The target was the UPF0102 protein HMPREF1556_01299 from Bacteroidota, or possibly one domain of it: MDEHLQTGALGEELACRYLERKGYRILERNWHFGHKEVDIIAQWGETLIIAEVKTRGVGSHISARDSVALEKQEHLIRAANAYVRQHALDLEVRYDILALDLKEDGGYTIEHITSAFYPQLRSSRRSRATSRRSHR

The starting design was a 72-residue minibinder with three helices: SERERIISEYFNAYVARMATLKRGKTATRKDVDELTAALEELKAMGMTEKSAIIMRTYITTLREIAEEREAQ

The two are predicted to dock like this:
Amino acid sequence: MDEHLQTGALGEELACRYLERKGYRILERNWHFGHKEVDIIAQWGETLIIAEVKTRGVGSHISARDSVALEKQEHLIRAANAYVRQHALDLEVRYDILALDLKEDGGYTIEHITSAFYPQLRSSRRSRATSRRSHR
Amino acid sequence: SERERIISEYFNAYVARMATLKRGKTATRKDVDELTAALEELKAMGMTEKSAIIMRTYITTLREIAEEREAQ
């Protein structure tokens, strides 16, 4: 039975509708970079939005505050960088979560968490190791 | 079982149709009525509550679209 897949697909459809009604422009759905996938890529003014959709059916609850795992964060950051280069964009990038809870009556709720995580800059980690080399 | 497989096949087909109608914003009240009847038939055949909620949520969204179209 494809219920788990269809629950996720429904959540993504509802998230896109929510974002559109708020004035976001949807650029991509299920965008692939290699074998990685980004649920939604959208634009809000001068900001590129990389959105992860989390969907729960009736009777289950996961806090919308649950962090995106570090491996997934790195995946999304790499995908965002590739997308920006590919389309020659000059936009700031924001990583959002949309947490959806489905109701028995056909209603649903959405919690939109903007800036759900921050990229960890490679240069801030690495530059100390290579700076001030006294060699000739 | 075979009944569960038949329900799953219809469910997937209806969900695909509903997603198309939602994205195209082309749902009519007739579409909503037909899908509502289909949902009741699938429930009578033994559709799970989780599947029924998925269809009902799509139908609610399509009803909104149909009403918006009628108001234009």

The site ran along a helix near the target's N terminus, from E3 and Q6, past hydrophobic L10, to a charged patch where E13 and R17 met R29 from a nearby strand. Beside it lay the target's V58 and the turn from E104 to G106. The binder covered this surface with its first and third helices. Every structure and ranking we will discuss was computed, and none was measured at the bench.

The first trial combined K22E, R23Y and E68F. In the binder's first helix, K22 and R23 both formed salt bridges with target E13, while E68 in the third paired with target R17.

The variant ranked lower than the start. E22 paired with target R17 but faced the like charge of E13, Y23 only grazed target R29, and F68 had no steady partner. Losing the original salt bridges probably hurt, though no single mutation could be blamed.

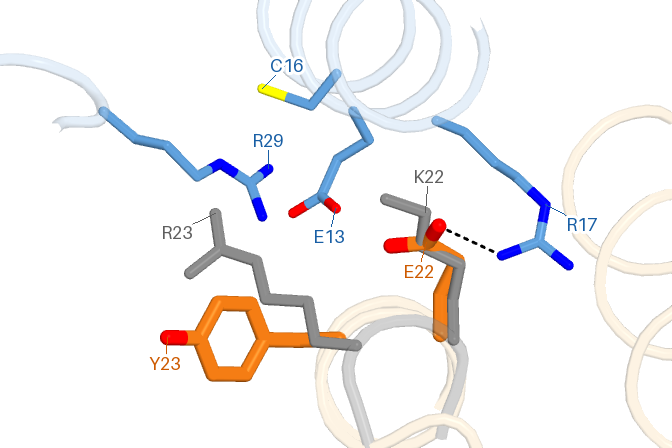
K22E and R23Y near target E13, R17 and R29, with old side chains in gray, new ones in orange and target residues in blue. Each close-up shows one of several predicted models, with close polar atoms joined by dashes; the text counts only contacts that most of the models share.

Next came T60N, in the third helix, where threonine only brushed target G106. This one ranked higher and became the current lead. N60 hydrogen-bonded to the backbone of target D105 and G106, so the longer reach of its amide apparently suited that turn.

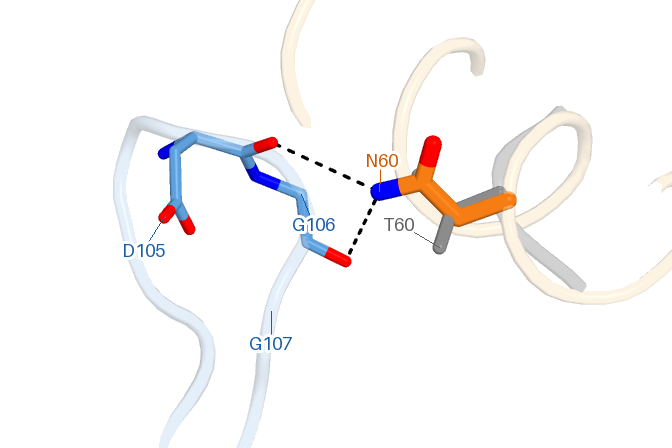
T60N beside target D105, G106 and G107.

Y10R then replaced a first-helix tyrosine that had no lasting contact with the target. The ranking was essentially unchanged, and the tyrosine stayed. Arginine found no partner either, as we might expect away from the interface.

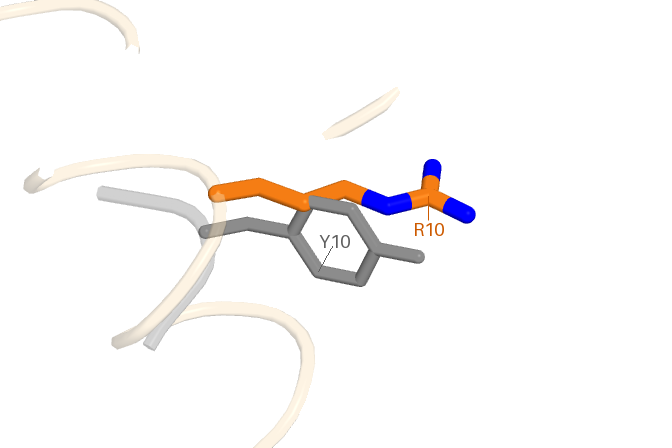
Y10R, with no target residue near enough to draw.

In the fourth trial, K50L changed a lysine early in the third helix that rested against target E3. It ranked below the current lead. Leucine still lay against E3, but a purely hydrophobic side chain may have been a poorer neighbor for that acid.

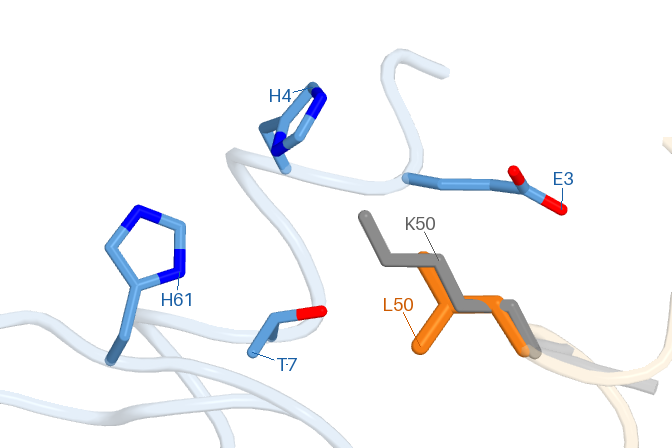
K50L with target E3, H4, T7 and H61.

K50L appeared again, now with D33E and T57V. Binder K50 touched target E3, D33 in the second helix had no regular partner, and T57 nestled against target L10, L14 and G106.

Together they ranked far lower. L50 reached target E3, G57 and V58, E33 stayed out of contact, and V57 kept the threonine's neighbors, while binder Y58 lost touch with target E13. The drop exceeded that of K50L alone. Perhaps the hydroxyl of T57 mattered, but this trial did not isolate it.

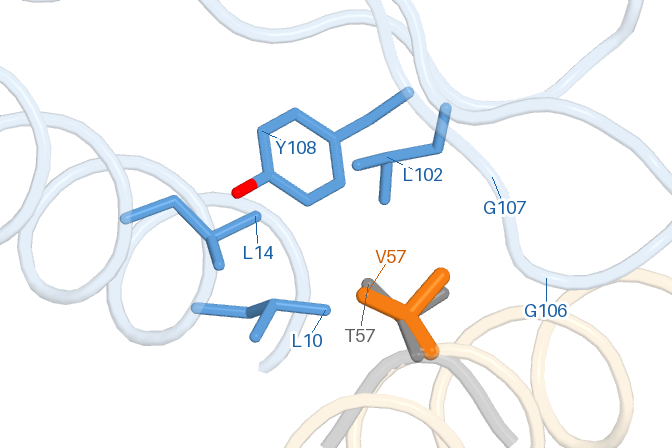
T57V among target L10, L14, G106 and Y108.

The sixth trial brought S8N, K50T and R56K. Beforehand, binder S8 hydrogen-bonded to target D2, K50 leaned on target E3, and R56 bonded to the backbone of target E104 while lying along D105 and G106.

The combination ranked higher, and all three mutations joined T60N in the current lead. T50 stayed against target E3, and binder N12 gained contact with target M1. Yet N8 had no steady partner and K56 merely skimmed the turn, so the contacts offered no clear explanation.

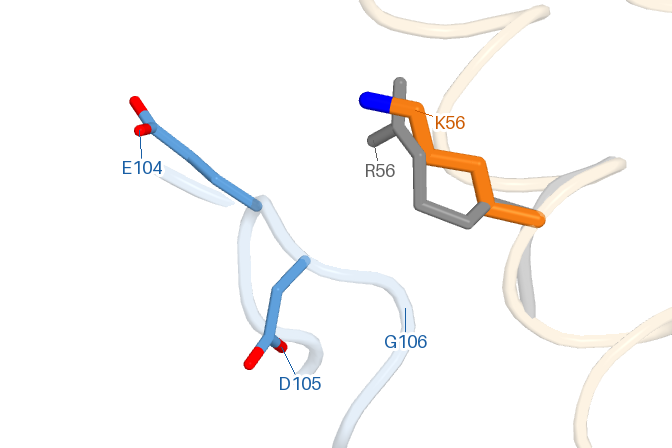
R56K alongside target E104, D105 and G106.

What happened when T50K alone put lysine back against target E3? The design ranked lower, so threonine was kept. That told us threonine itself contributed in this background. Lysine, leucine and threonine all touched E3, and a small polar side chain may simply have fitted there best.

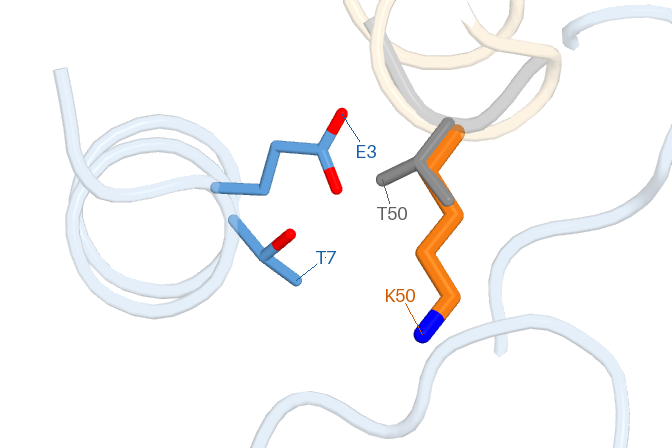
T50K next to target E3 and T7.

K22D took us back to the charged patch. Binder K22 had a salt bridge and a backbone hydrogen bond with target E13, lay against R17, and sat near the positive charge of R29.

Aspartate ranked lower. It paired with target R17 but stood close to negative E13, and binder E68 lost its own bridge to R17. An acid here seemed to trade one repulsion for another while competing for an existing partner.

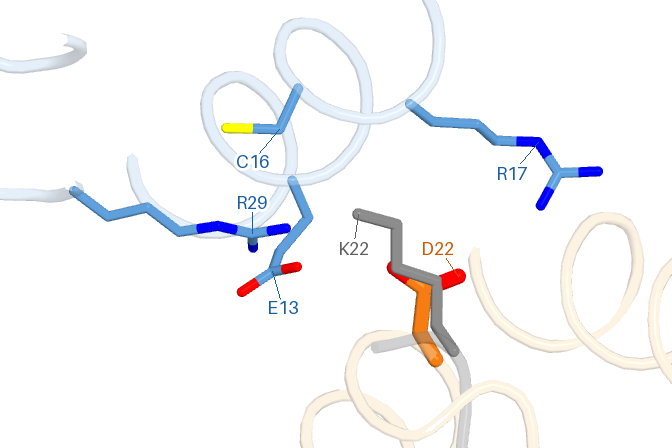
K22D with target E13, C16, R17 and R29.

The ninth trial combined A19Y, R23F and I65V. Binder A19 and I65 lightly touched target E13 and R17, respectively, while R23 bridged to target E13 and lay against R29.

This variant fell far down the ranking. Y19 only grazed target E13, F23 only grazed target R29, and V65 made no lasting contact. Binder K22 also lost its backbone hydrogen bond to target E13. The missing R23 salt bridge was one plausible cause among several.

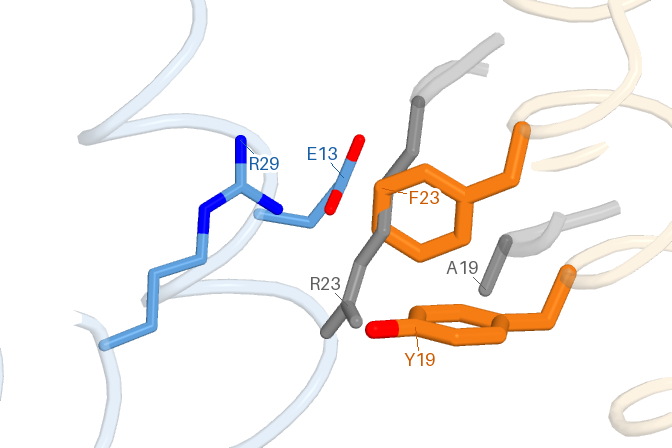
R23F and A19Y near target E13 and R29.

Then V15I, I54V and Y58I reshaped the middle of the interface. Binder V15 had brushed target Q6, I54 had covered Q6 and L10, and Y58 had rested on L10 and E13.

The result ranked far lower, and the binder could not be placed reliably, so there were no new contacts to read. Shrinking two side chains around target L10 may have undermined the hydrophobic packing.

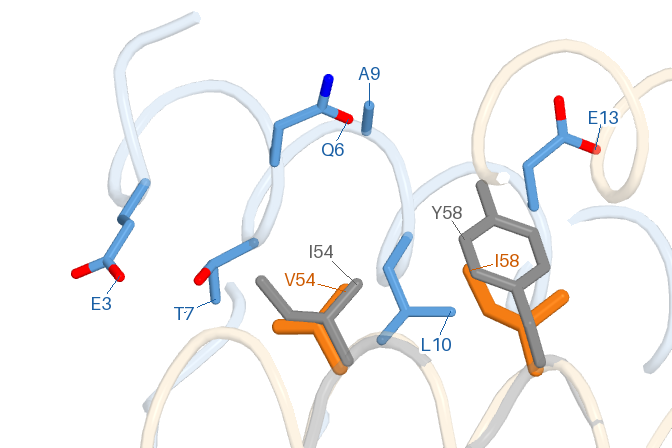
I54V and Y58I near target Q6, L10 and E13, with the variant laid onto the earlier design's pose.

R23W changed just one residue, the arginine that bridged to target E13 and lay beside R29. It ranked far below the current lead. Tryptophan still touched both residues and removed the like-charge pairing with R29, but it could not form the salt bridge. Filling the space was apparently no substitute for that interaction.

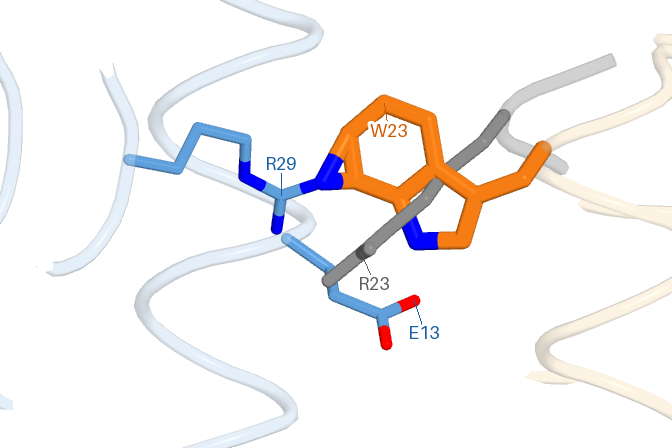
R23W beside target E13 and R29.

In the twelfth trial we had A19E, R23K and N60R. Binder A19 sat at the edge of target E13, R23 paired with that same acid, and N60 hydrogen-bonded to the backbone of target G106.

These ranked much lower, with no dependable placement of the binder. A new acid near target E13, a shorter base at position 23 and the loss of the amide at 60 could each have contributed. Whether lysine alone could stand in for R23 remained open.

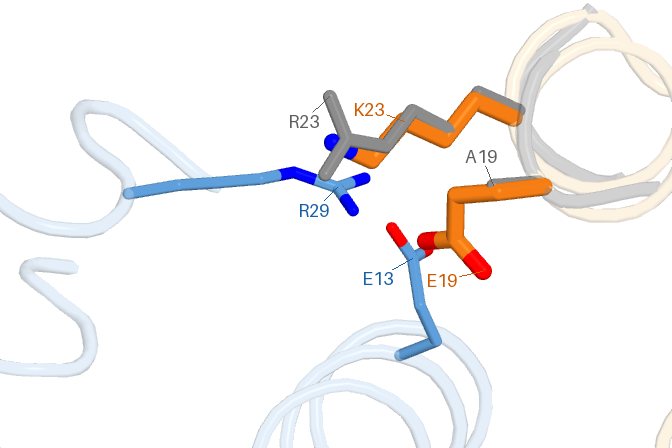
R23K and A19E near target E13 and R29, superimposed on the earlier design's pose.

K22E, N60Q and I65Q followed. Binder K22 had engaged target E13 and R17, N60 had bonded to the target's G106 backbone, and I65 had just reached target R17.

Again the ranking was far lower and the arrangement of the complex uncertain. Glutamate may have been repelled by target E13, and glutamine may have been too long for the turn, but the effects could not be separated.

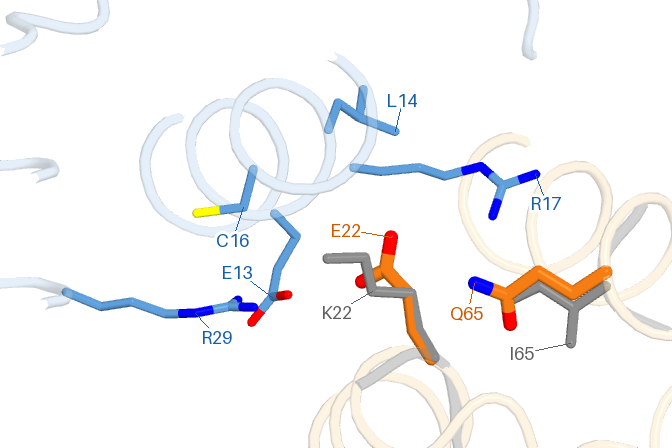
K22E and I65Q near target E13, L14, R17 and R29, overlaid on the earlier design's pose.

N12W moved us toward the target's N terminus, where binder N12 touched target M1 and hydrogen-bonded to Q6. Tryptophan ranked far lower and left no trustworthy pose. Its large ring probably could neither fit that space nor reproduce the amide's hydrogen bond.

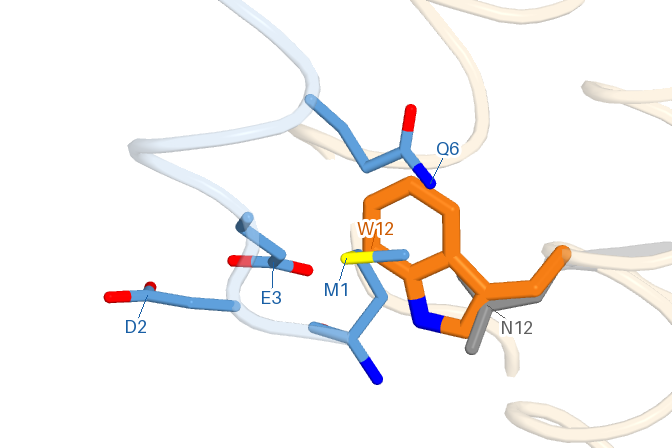
N12W near target M1, D2, E3 and Q6, placed on the earlier design's pose.

With K22L, the residue replaced was again the lysine that bonded to target E13 and sat by R17 and R29. Leucine ranked higher and was carried into the current lead.

L22 made only slight contact with target E13. Elsewhere, binder K25 gained a salt bridge with target E20, binder T61 took over from T57 against target L14, and binder Y58 left target E13. Among charges of both signs, a neutral, helix-friendly residue may have avoided the repulsions that lysine and the acids each met.

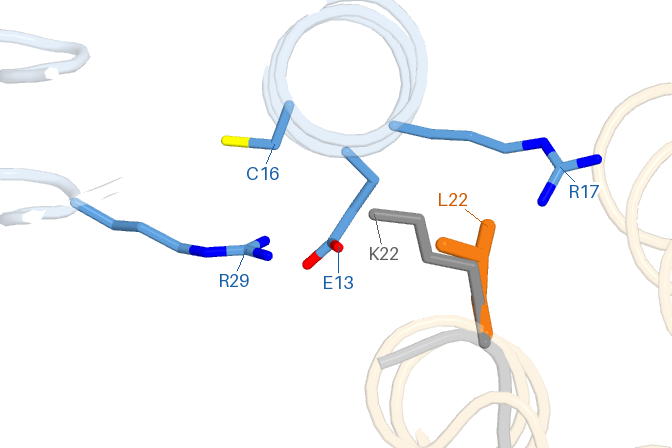
K22L with target E13, C16, R17 and R29.

I53K changed a third-helix isoleucine that lay against target V58 and E104. It ranked lower than the current lead. Lysine touched target K103 and E104 without forming a salt bridge and no longer reached V58, suggesting that the hydrophobic contact had been useful.

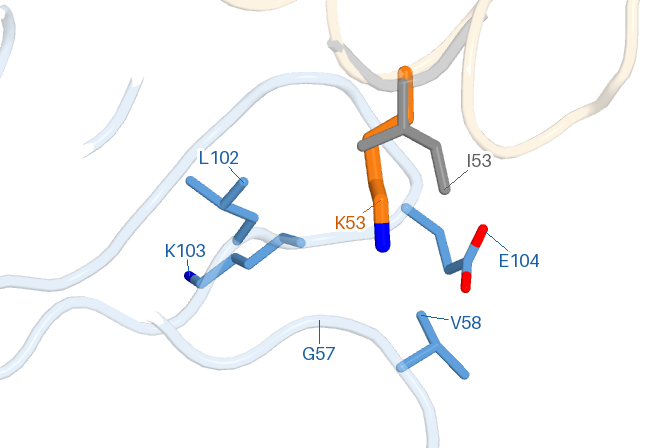
I53K among target V58, K103 and E104.

The best design overall therefore carried S8N, K22L, K50T, R56K and T60N: SERERIINEYFNAYVARMATLLRGKTATRKDVDELTAALEELKAMGMTETSAIIMKTYINTLREIAEEREAQ

It ranked far higher than the start, and its interface was predicted with confidence.

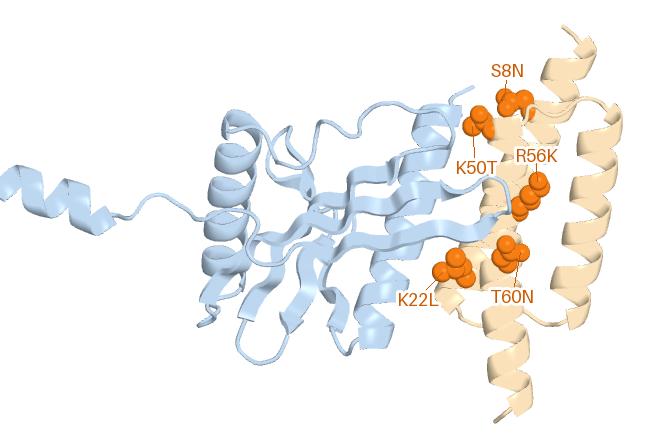
The final complex, with the target in pale blue, the binder in pale orange and side chains that differ from the start as orange spheres.

So what did this target want from a binder? In the middle, the predictions favored close packing: binder F11, V15 and I54 against target Q6, binder I54, T57 and Y58 around target L10, and hydrophobic I53 against target V58. Around that core they favored compact polar side chains, with N12 bonding to target Q6, binder T48, T50 and S51 around target E3, and N60 reaching the target backbone at D105 and G106.

At the charged patch, they favored arginine at binder position 23 to pair with target E13, and neutral leucine at 22. In the final model, binder E64 and E68 also paired with target R17, E68 with target R21, and K25 with target E20.

The predictions argued against an acid at binder position 22, aromatic rings at 23, tryptophan at 12, lysine at 53, and leucine or lysine at 50. Smaller residues at 54 and 58 and longer ones at 60 also looked unfavorable, although those were only ever tried in combination with other mutations.